The target is a site-specific integrase from Gammaproteobacteria.

Target sequence: MAKFASAARQATGVIKTLQGDILRSVGTVRNYEQGLTRVAEWMKDNRINHGDLRTLTPAKAITYLEQRGEQVGQKTLDMERQAIQAMMIHVTQTLPAG

Starting antibody Fv, numbered sequentially along each chain: VH: EVQLVQSGAEVKKPGSSVKVSCKASGGTFSRLTLSWVRQAPGQGLEWMGGIFLKYGYINYAQKFQGRVTITADESTSTAYMELSSLRSEDTAVYYCARGKLVKGGGTLYFSSWGQGTLVTVSS VL: NFMLTQPHSVSESPGKTVTISCTRSSGSIGDTFIYWYQQRPGSAPTTVIYRDDQRPSGVPDRFSGSIDSSSNSASLTISGLKTEDEADYYCQSEDSSIDPYVFGGGTKLTVL

Here is the predicted structure of the unmutated complex.
Amino acid sequence: MAKFASAARQATGVIKTLQGDILRSVGTVRNYEQGLTRVAEWMKDNRINHGDLRTLTPAKAITYLEQRGEQVGQKTLDMERQAIQAMMIHVTQTLPAG
Amino acid sequence: EVQLVQSGAEVKKPGSSVKVSCKASGGTFSRLTLSWVRQAPGQGLEWMGGIFLKYGYINYAQKFQGRVTITADESTSTAYMELSSLRSEDTAVYYCARGKLVKGGGTLYFSSWGQGTLVTVSS
Amino acid sequence: NFMLTQPHSVSESPGKTVTISCTRSSGSIGDTFIYWYQQRPGSAPTTVIYRDDQRPSGVPDRFSGSIDSSSNSASLTISGLKTEDEADYYCQSEDSSIDPYVFGGGTKLTVL
């Protein structure tokens, strides 16, 4: 049986792939990592693919943002949307670049 | 509470297309998540695709990719499902259904259903 | 991907209790949430259970849902059966890797 990495470790793995080419700011790297950690935690809590962050689909990303918008302000929501889009465009390639 | 009213029954020939409408009321149309689910005579339910209207995101079941097109018209609060290249096995009742997010949850369930539209495909 | 298997039909007398099973073919039943729908003859489906064991407003408490890990199945239990409960019942789960919604084949409940 394969083990699933923690939410934080999964987010760190994604961010390492984005650093240098896509993300250049320390503050942006930190914010995206925290946002993706929250996504993976939410996936685990809601029985979405055992919390496996890299399996996030566009439909589930939308669902995350819908429920998250009830908890946080627009600035935070926009940052989390951007982190998800960056992952889905550049790491998992579940969204087209464009 | 959201109410969904669908267009009337249709009889179609093989190879043609059908476009079923689903008019929504009792909610904010532009924020709805709507799905299309069909049921062949004497058979179970089969999800065909859906639209997140707020985001304009459309998701199709793999089986129907390439044959189904989902659209919406906000001015009339109406969603549409068009199925092309019809075959006899496409004879079914076609439902639209509203997906509702459980508070704080990560899954949608079909909370409201239209009355269904019978599409019969025969030569 | 996985399938959800339900008995084709079940029957029971008014006032009695019936249980309808929904068995998952691969992976664990607990990996996703289970939903139950009731479809009376000539009508669209309605939700009777969501997230394994929760009832929407207006659904009587004689409807209950449960999960059994050992048999890899979910169950819908209807106690105090009434003739109005005669319907088809479908379980549903989610498979976010292929298609987002997987329905069971349905169970016809007859109240004799």
């Amino acid at each position: 049986m394969a083990k699933f990495a923690s939410a934080a470790r999964q987010a760190t793995g994604v961010i390492k792939t984005l650093q240098g080419d896509i993300l250049r700011s320390v503050g942006t790297v930190r914010n995206y990592e925290q946002g993706l950690t929250r996504v993976a935690e939410w996936m685990k809590d809601n029985r979405i693919n055992h919390g496996d962050l890299r399996t996030l689909t566009p439909a589930k990303a939308i669902t995350y943002l819908e429920q998250r918008g009830e908890q946080v302000g627009q600035k935070t929501l926009d940052m989390e949307r951007q982190a998800i889009q960056a992952m889905m465009i550049h790491v998992t390639q579940t969204l087209p670049a464009g | 509470e959201v109410q969904l009213v669908q267009s009337g029954a249709e009889v179609k020939k093989p190879g043609s297309s059908v476009k079923v409408s689903c008019k929504a009321s009792g909610g904010t149309f532009s924020r709805l998540t709507l799905s299309w689910v069909r049921q062949a005579p004497g058979q179970g339910l089969e999800w065909m695709g859906g639209i997140f209207l707020k985001y304009g995101y459309i998701n199709y079941a793999q089986k129907f990719q390439g044959r189904v097109t989902i659209t919406a018209d906000e001015s009339t609060s109406t969603a549409y499902m068009e199925l092309s290249s019809l075959r006899s096995e496409d004879t079914a009742v076609y439902y639209c259904a509203r997906g509702k997010l459980v508070k704080g949850g990560g899954t949608l369930y079909f909370s409201s259903w239209g009355q269904g539209t019978l599409v019969t495909v025969s030569s | 991907n996985f399938m959800l298997t339900q008995p084709h039909s079940v029957s029971e007398s008014p006032g009695k209790t019936v249980t309808i099973s929904c068995t998952r073919s691969s992976g664990s039943i607990g990996d996703t949430f289970i939903y139950w729908y009731q479809q009376r003859p000539g009508s669209a489906p309605t939700t009777v259970i969501y997230r394994d064991d929760q009832r929407p407003s207006g659904v009587p408490d004689r409807f209950s849902g449960s999960i059994d890990s050992s048999s890899n199945s979910a169950s819908l239990t209807i106690s105090g059966l009434k003739t109005e409960d005669e319907a088809d019942y479908y379980c549903q789960s989610e498979d976010s890797s292929i298609d987002p919604y997987v329905f069971g084949g349905g169970t016809k409940l007859t109240v004799l």

All structures and binding changes here are computed predictions, with no measurement to confirm them.

## Light 96 and 100

What comes of light S96N with light P100A? Light Ser96 hydrogen-bonds to target Asn49, while light Pro100 makes no lasting contact.

The pair is predicted to bind more tightly and becomes the working design. Light Asn96 bonds to the backbone of target Arg47 instead. Light Arg51 and Asp99 gain hydrogen bonds to target Asn46 and Thr57, respectively, perhaps outweighing a lost one between heavy Tyr55 and target Glu66. Neither replacement can be credited alone.

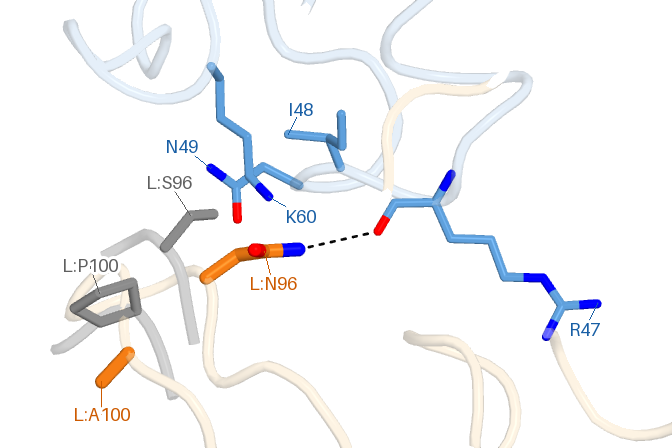
Light S96N and P100A, old side chains gray and new orange, with target Arg47, Ile48, Asn49 and Lys60 in blue. Here and below, any dashes link polar atoms that lie close in one sampled model; the text goes by what most predictions agree on, which may be fewer bonds.

## Heavy 106 and light 31

How do heavy G106L and light D31K fare? The glycine's backbone hydrogen-bonds to target Asn46, and the aspartate grazes target Arg47 and His50.

This design scores far below the working design and is dropped. Heavy Leu106 rests against target Trp42 but loses the backbone bond, and light Lys31 remains peripheral. Lost glycine flexibility or a positive charge near target Arg47 could be responsible.

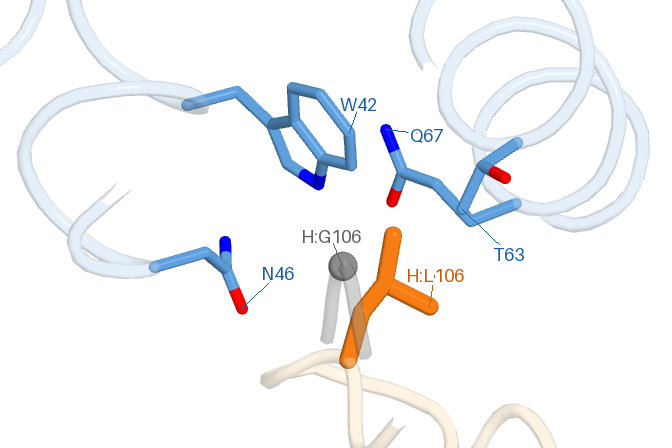
Heavy G106L with target Trp42, Asn46, Thr63 and Gln67.

## Heavy 105 and light 97

What about heavy G105E with light S97T? The glycine brushes target Trp42, Asn46 and Gln67, and the serine brushes target Asn49.

Predicted binding is about the same, and neither is kept. Both new side chains make only glancing contact, which may explain the tolerance.

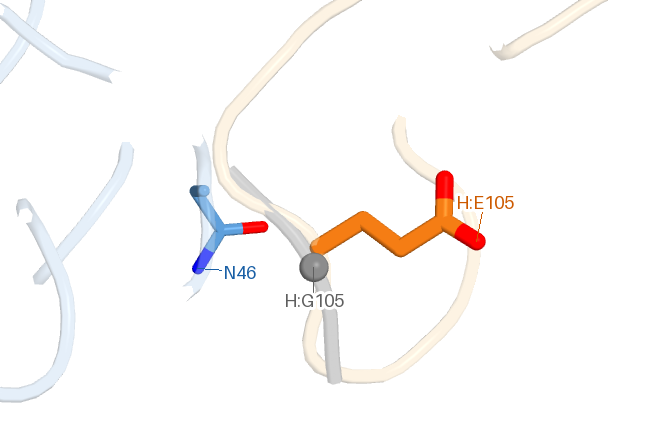
Heavy G105E with target Asn46.

## Heavy 52 and light 96

What follows from heavy F52S and light N96E? The phenylalanine lies against target Ala59 and Ile62, and the asparagine bonds to the backbone of target Arg47.

The design is predicted to bind more weakly and is set aside. Heavy Ser52 hydrogen-bonds to target Glu66, while light Glu96 meets target Ile48 and Asn49, bonding to the latter's backbone. These polar links may not repay the lost aromatic packing, though either replacement could be at fault.

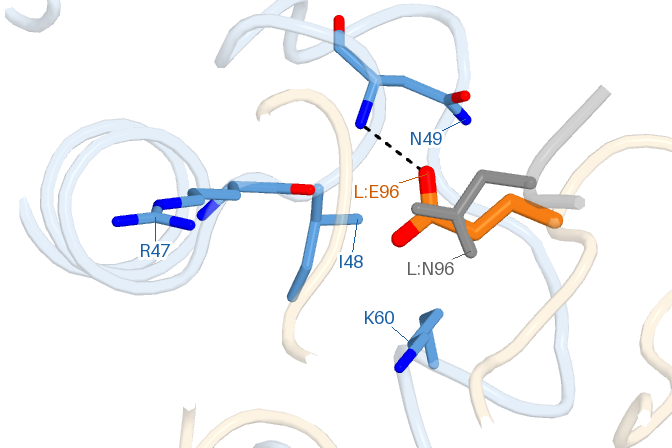
Light N96E with target Arg47, Ile48, Asn49 and Lys60.

## Light 51

Light Arg51 hydrogen-bonds to target Asn46, so what does light R51K do?

It scores about level with the working design, and arginine stays. Lysine keeps the charge but has no stable contact, suggesting that this hydrogen bond contributes little.

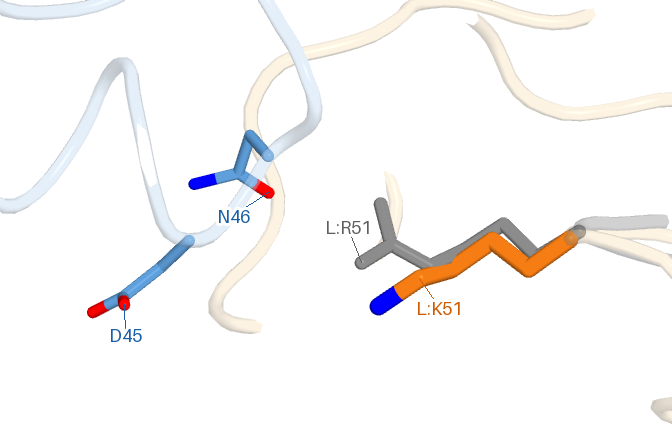
Light R51K with target Asp45 and Asn46.

## Heavy 57 and light 30

What happens with heavy Y57G and light G30S? The tyrosine covers target Pro58, Ala59 and Ile62, while the glycine skims target Arg47.

Binding is predicted to weaken, so both are discarded. Heavy Gly57 scarcely reaches target Ile62, and light Ser30 still only skims target Arg47. Uncovering the nonpolar helix surface is the likelier cost.

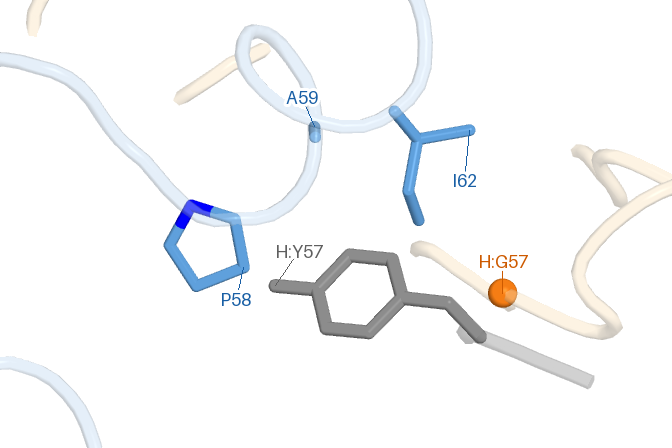
Heavy Y57G with target Pro58, Ala59 and Ile62.

## Light 52

What is the effect of light D52F, where the aspartate forms a salt bridge with target Arg47?

The design scores below the working design, which keeps its aspartate. Phenylalanine hardly touches the arginine and cannot balance its charge. The lost salt bridge probably outweighs gains elsewhere, including a bond from the light Gly30 backbone to that same arginine.

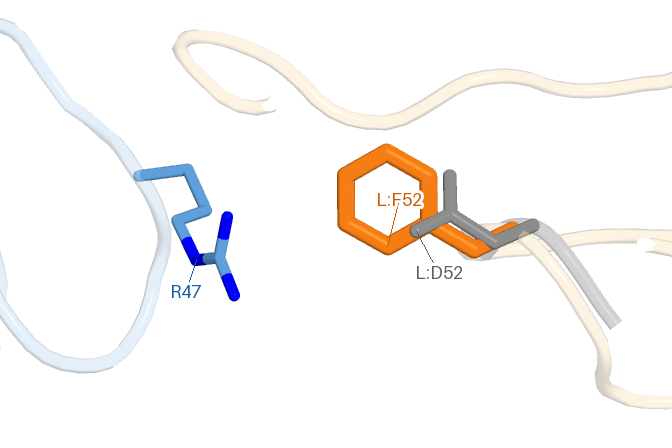
Light D52F with target Arg47.

## Light 30

Light Gly30 is in faint contact with target Arg47, so how does light G30A compare?

Predicted binding is essentially unchanged, and glycine remains. Alanine's contact is just as faint, so its methyl group seems to find little to grip.

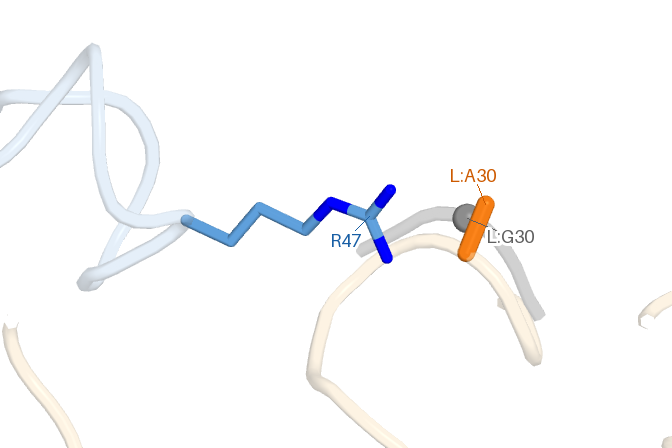
Light G30A with target Arg47.

## Heavy 55 and 101

What do heavy Y55V and L101E bring? The tyrosine sits against target Ile62, and the leucine against target Thr63 and Gln67.

This design is predicted to bind more weakly and goes no further. Heavy Val55 still meets target Ile62, but heavy Phe52 and Tyr57 lose their hold on it. Heavy Glu101 touches target Thr63 and lies close to the likewise negative target Glu66. Repulsion and looser packing may both contribute.

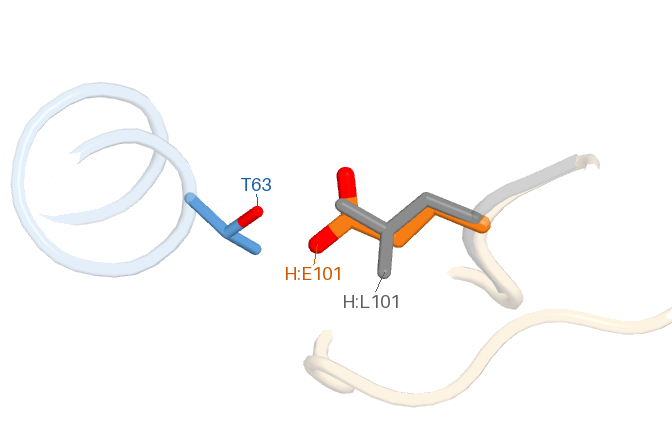
Heavy L101E with target Thr63, the old binder overlaid on the new pose.

## Light 32

How does light T32K play out, given that the threonine's backbone hydrogen-bonds to target Arg47?

It scores below the working design and is not kept. The bond disappears, leaving lysine in marginal contact. A second positive charge may push the arginine away from the loop's backbone.

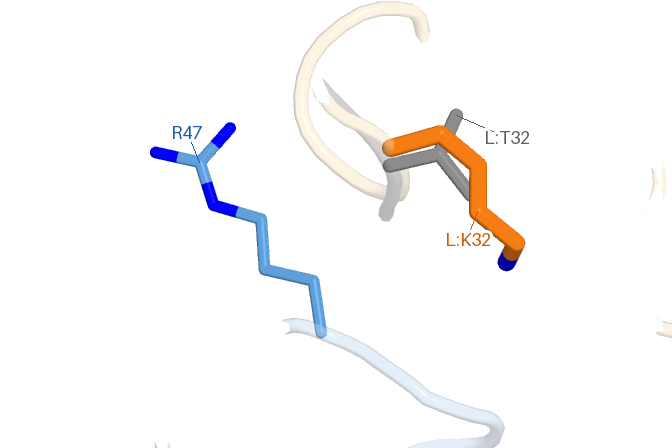
Light T32K with target Arg47.

## Heavy 99

What does heavy G99L do at a CDR-H3 position without sustained target contact?

It is predicted to bind more tightly and joins the working design. Leucine has no sustained contact either, but its loop engages differently: the heavy Gly105 backbone bonds to target Trp42 and heavy Thr107 settles against that residue, while heavy Gly106 loses its bond to target Asn46. Heavy Tyr55 also regains its bond to target Glu66. Leucine, less flexible than glycine, plausibly helps by shaping the loop.

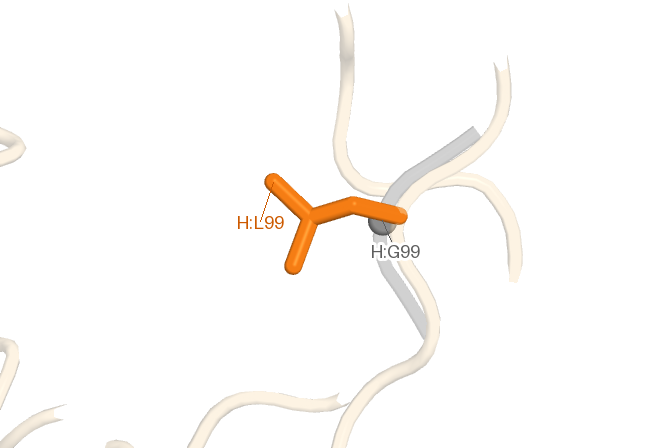
Heavy G99L, with no target residue near enough to draw.

## Heavy 101

Heavy Leu101 now lies against target Glu66 and Gln67, so what changes with heavy L101V?

The two designs score about alike, and leucine stays. The shorter valine retains only target Gln67, and heavy Lys54 and Tyr55 lose their polar links to target Glu66. The contacts do not explain why this costs so little.

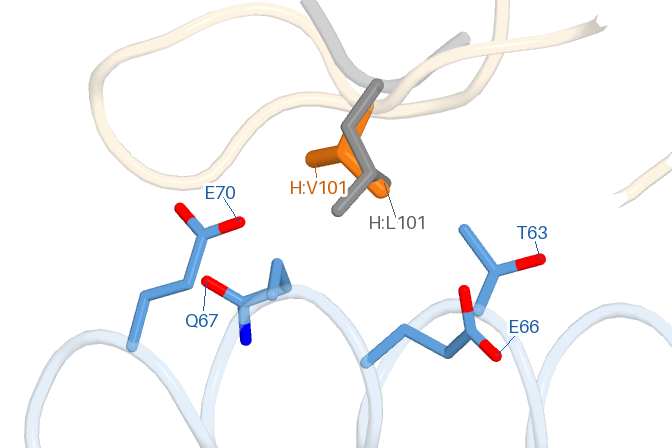
Heavy L101V with target Thr63, Glu66, Gln67 and Glu70.

## Heavy 106 and light 33

Where do heavy G106T and light F33W lead? The glycine now brushes target Trp42, Asn46, Thr63 and Gln67, and the phenylalanine leans on target Asn46 and Arg47.

The pair is predicted to bind more weakly and is dropped. Heavy Thr106 hydrogen-bonds to target Trp42 and Asn46, and light Trp33 keeps the packing while bonding to the target Asn46 backbone. However, heavy Gly105 and Thr107 release target Trp42, so the new bonds may displace a more favorable arrangement.

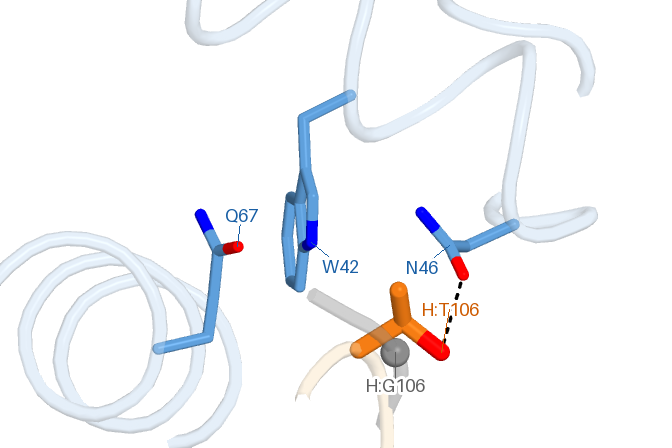
Heavy G106T with target Trp42, Asn46 and Gln67.

## Heavy 33

What results from heavy T33A, where the threonine has no regular target contact?

Predicted binding stays about level, and threonine is retained. Alanine also stays clear of the target. Heavy Gly105 and Thr107 lose contacts, possibly offset by heavy Leu108 settling against target Thr63.

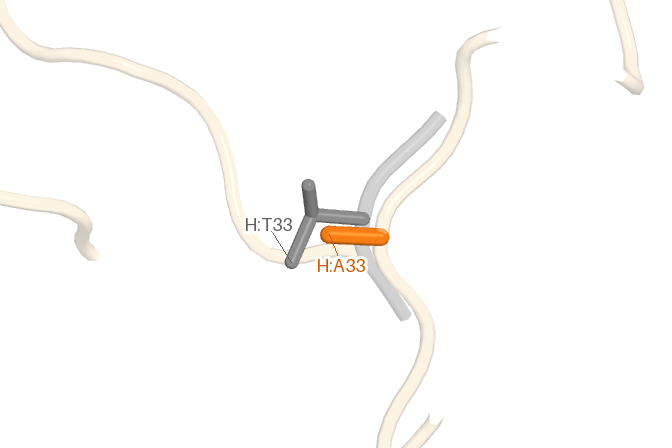
Heavy T33A, with no target residue within drawing range.

## Heavy 106 and light 31 revisited

How do heavy G106V and light D31L compare? The glycine lightly touches target Trp42, Asn46, Thr63 and Gln67, and the aspartate grazes target Arg47 and His50.

The design is predicted to bind far more weakly and is discarded. Heavy Val106 presses against target Trp42, Asn46 and Gln67, while heavy Gly105 and Thr107 lose the tryptophan. Light Leu31 stays peripheral. As with G106L and D31K, a large drop accompanies removal of light Asp31, hinting that its charge matters, although no design isolates it.

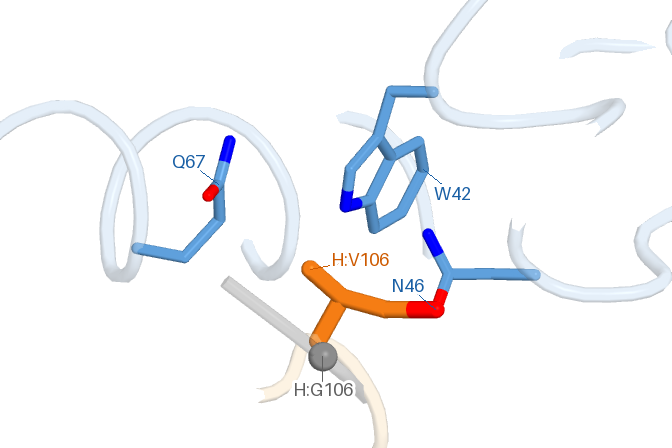
Heavy G106V with target Trp42, Asn46 and Gln67.

## Heavy 52 and 106

What about heavy F52W with heavy G106M? The phenylalanine covers target Ala59 and Ile62, and the glycine skims target Trp42, Asn46, Thr63 and Gln67.

The pair scores below the working design and is not adopted. Heavy Trp52 preserves the packing and the heavy Met106 backbone bonds to target Trp42, but heavy Lys54 and Tyr55 disengage from target Glu66. Added bulk at either position may shift the fit.

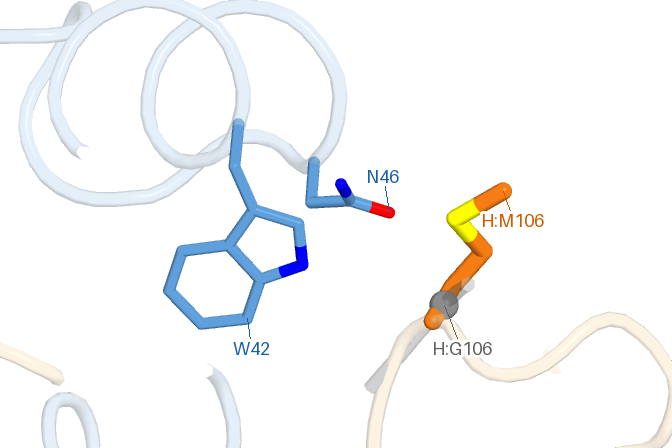
Heavy G106M with target Trp42 and Asn46.

## The resulting design

The best design carries light S96N, light P100A and heavy G99L. It scores far above the start, with moderate confidence in its predicted interface.

Its sequence: VH: EVQLVQSGAEVKKPGSSVKVSCKASGGTFSRLTLSWVRQAPGQGLEWMGGIFLKYGYINYAQKFQGRVTITADESTSTAYMELSSLRSEDTAVYYCARLKLVKGGGTLYFSSWGQGTLVTVSS VL: NFMLTQPHSVSESPGKTVTISCTRSSGSIGDTFIYWYQQRPGSAPTTVIYRDDQRPSGVPDRFSGSIDSSSNSASLTISGLKTEDEADYYCQSEDNSIDAYVFGGGTKLTVL

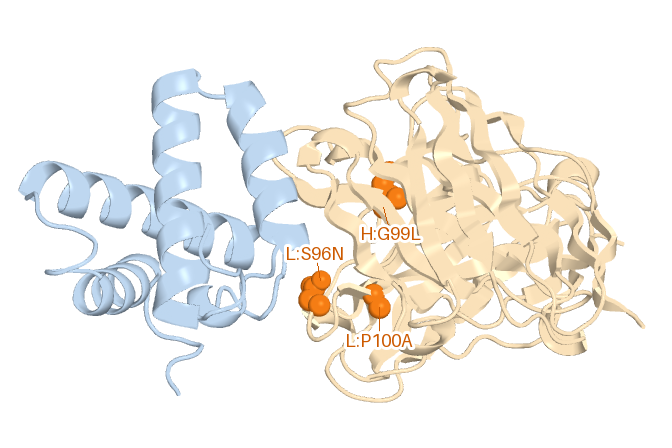
The whole final complex, target pale blue and binder pale orange, with side chains changed from the start as orange spheres.

## What does this target want from a binder?

The predictions favor aromatic rings at heavy 52 and 57 over the nonpolar patch of target Pro58, Ala59 and Ile62. Nearby, heavy Lys54 and Tyr55 engage target Glu66, and heavy 101 suits leucine or valine, with acid there a likely liability.

Around target Arg47, they favor aspartate at light 52, threonine over lysine at light 32, and probably aspartate at light 31, with light Phe33 packed alongside. Light Asn96, introduced together with Ala100, supplies hydrogen bonds, while light Glu94 and Asp99 pair with target Lys60.

In CDR-H3, they favor leucine at heavy 99, apparently for loop shape, and glycine at heavy 106. Every design replacing that glycine scores lower, though each carries a second replacement. The changes to avoid are thus added bulk at heavy 106, stripping the rings from the nonpolar patch, and removing negative or adding positive charge near target Arg47.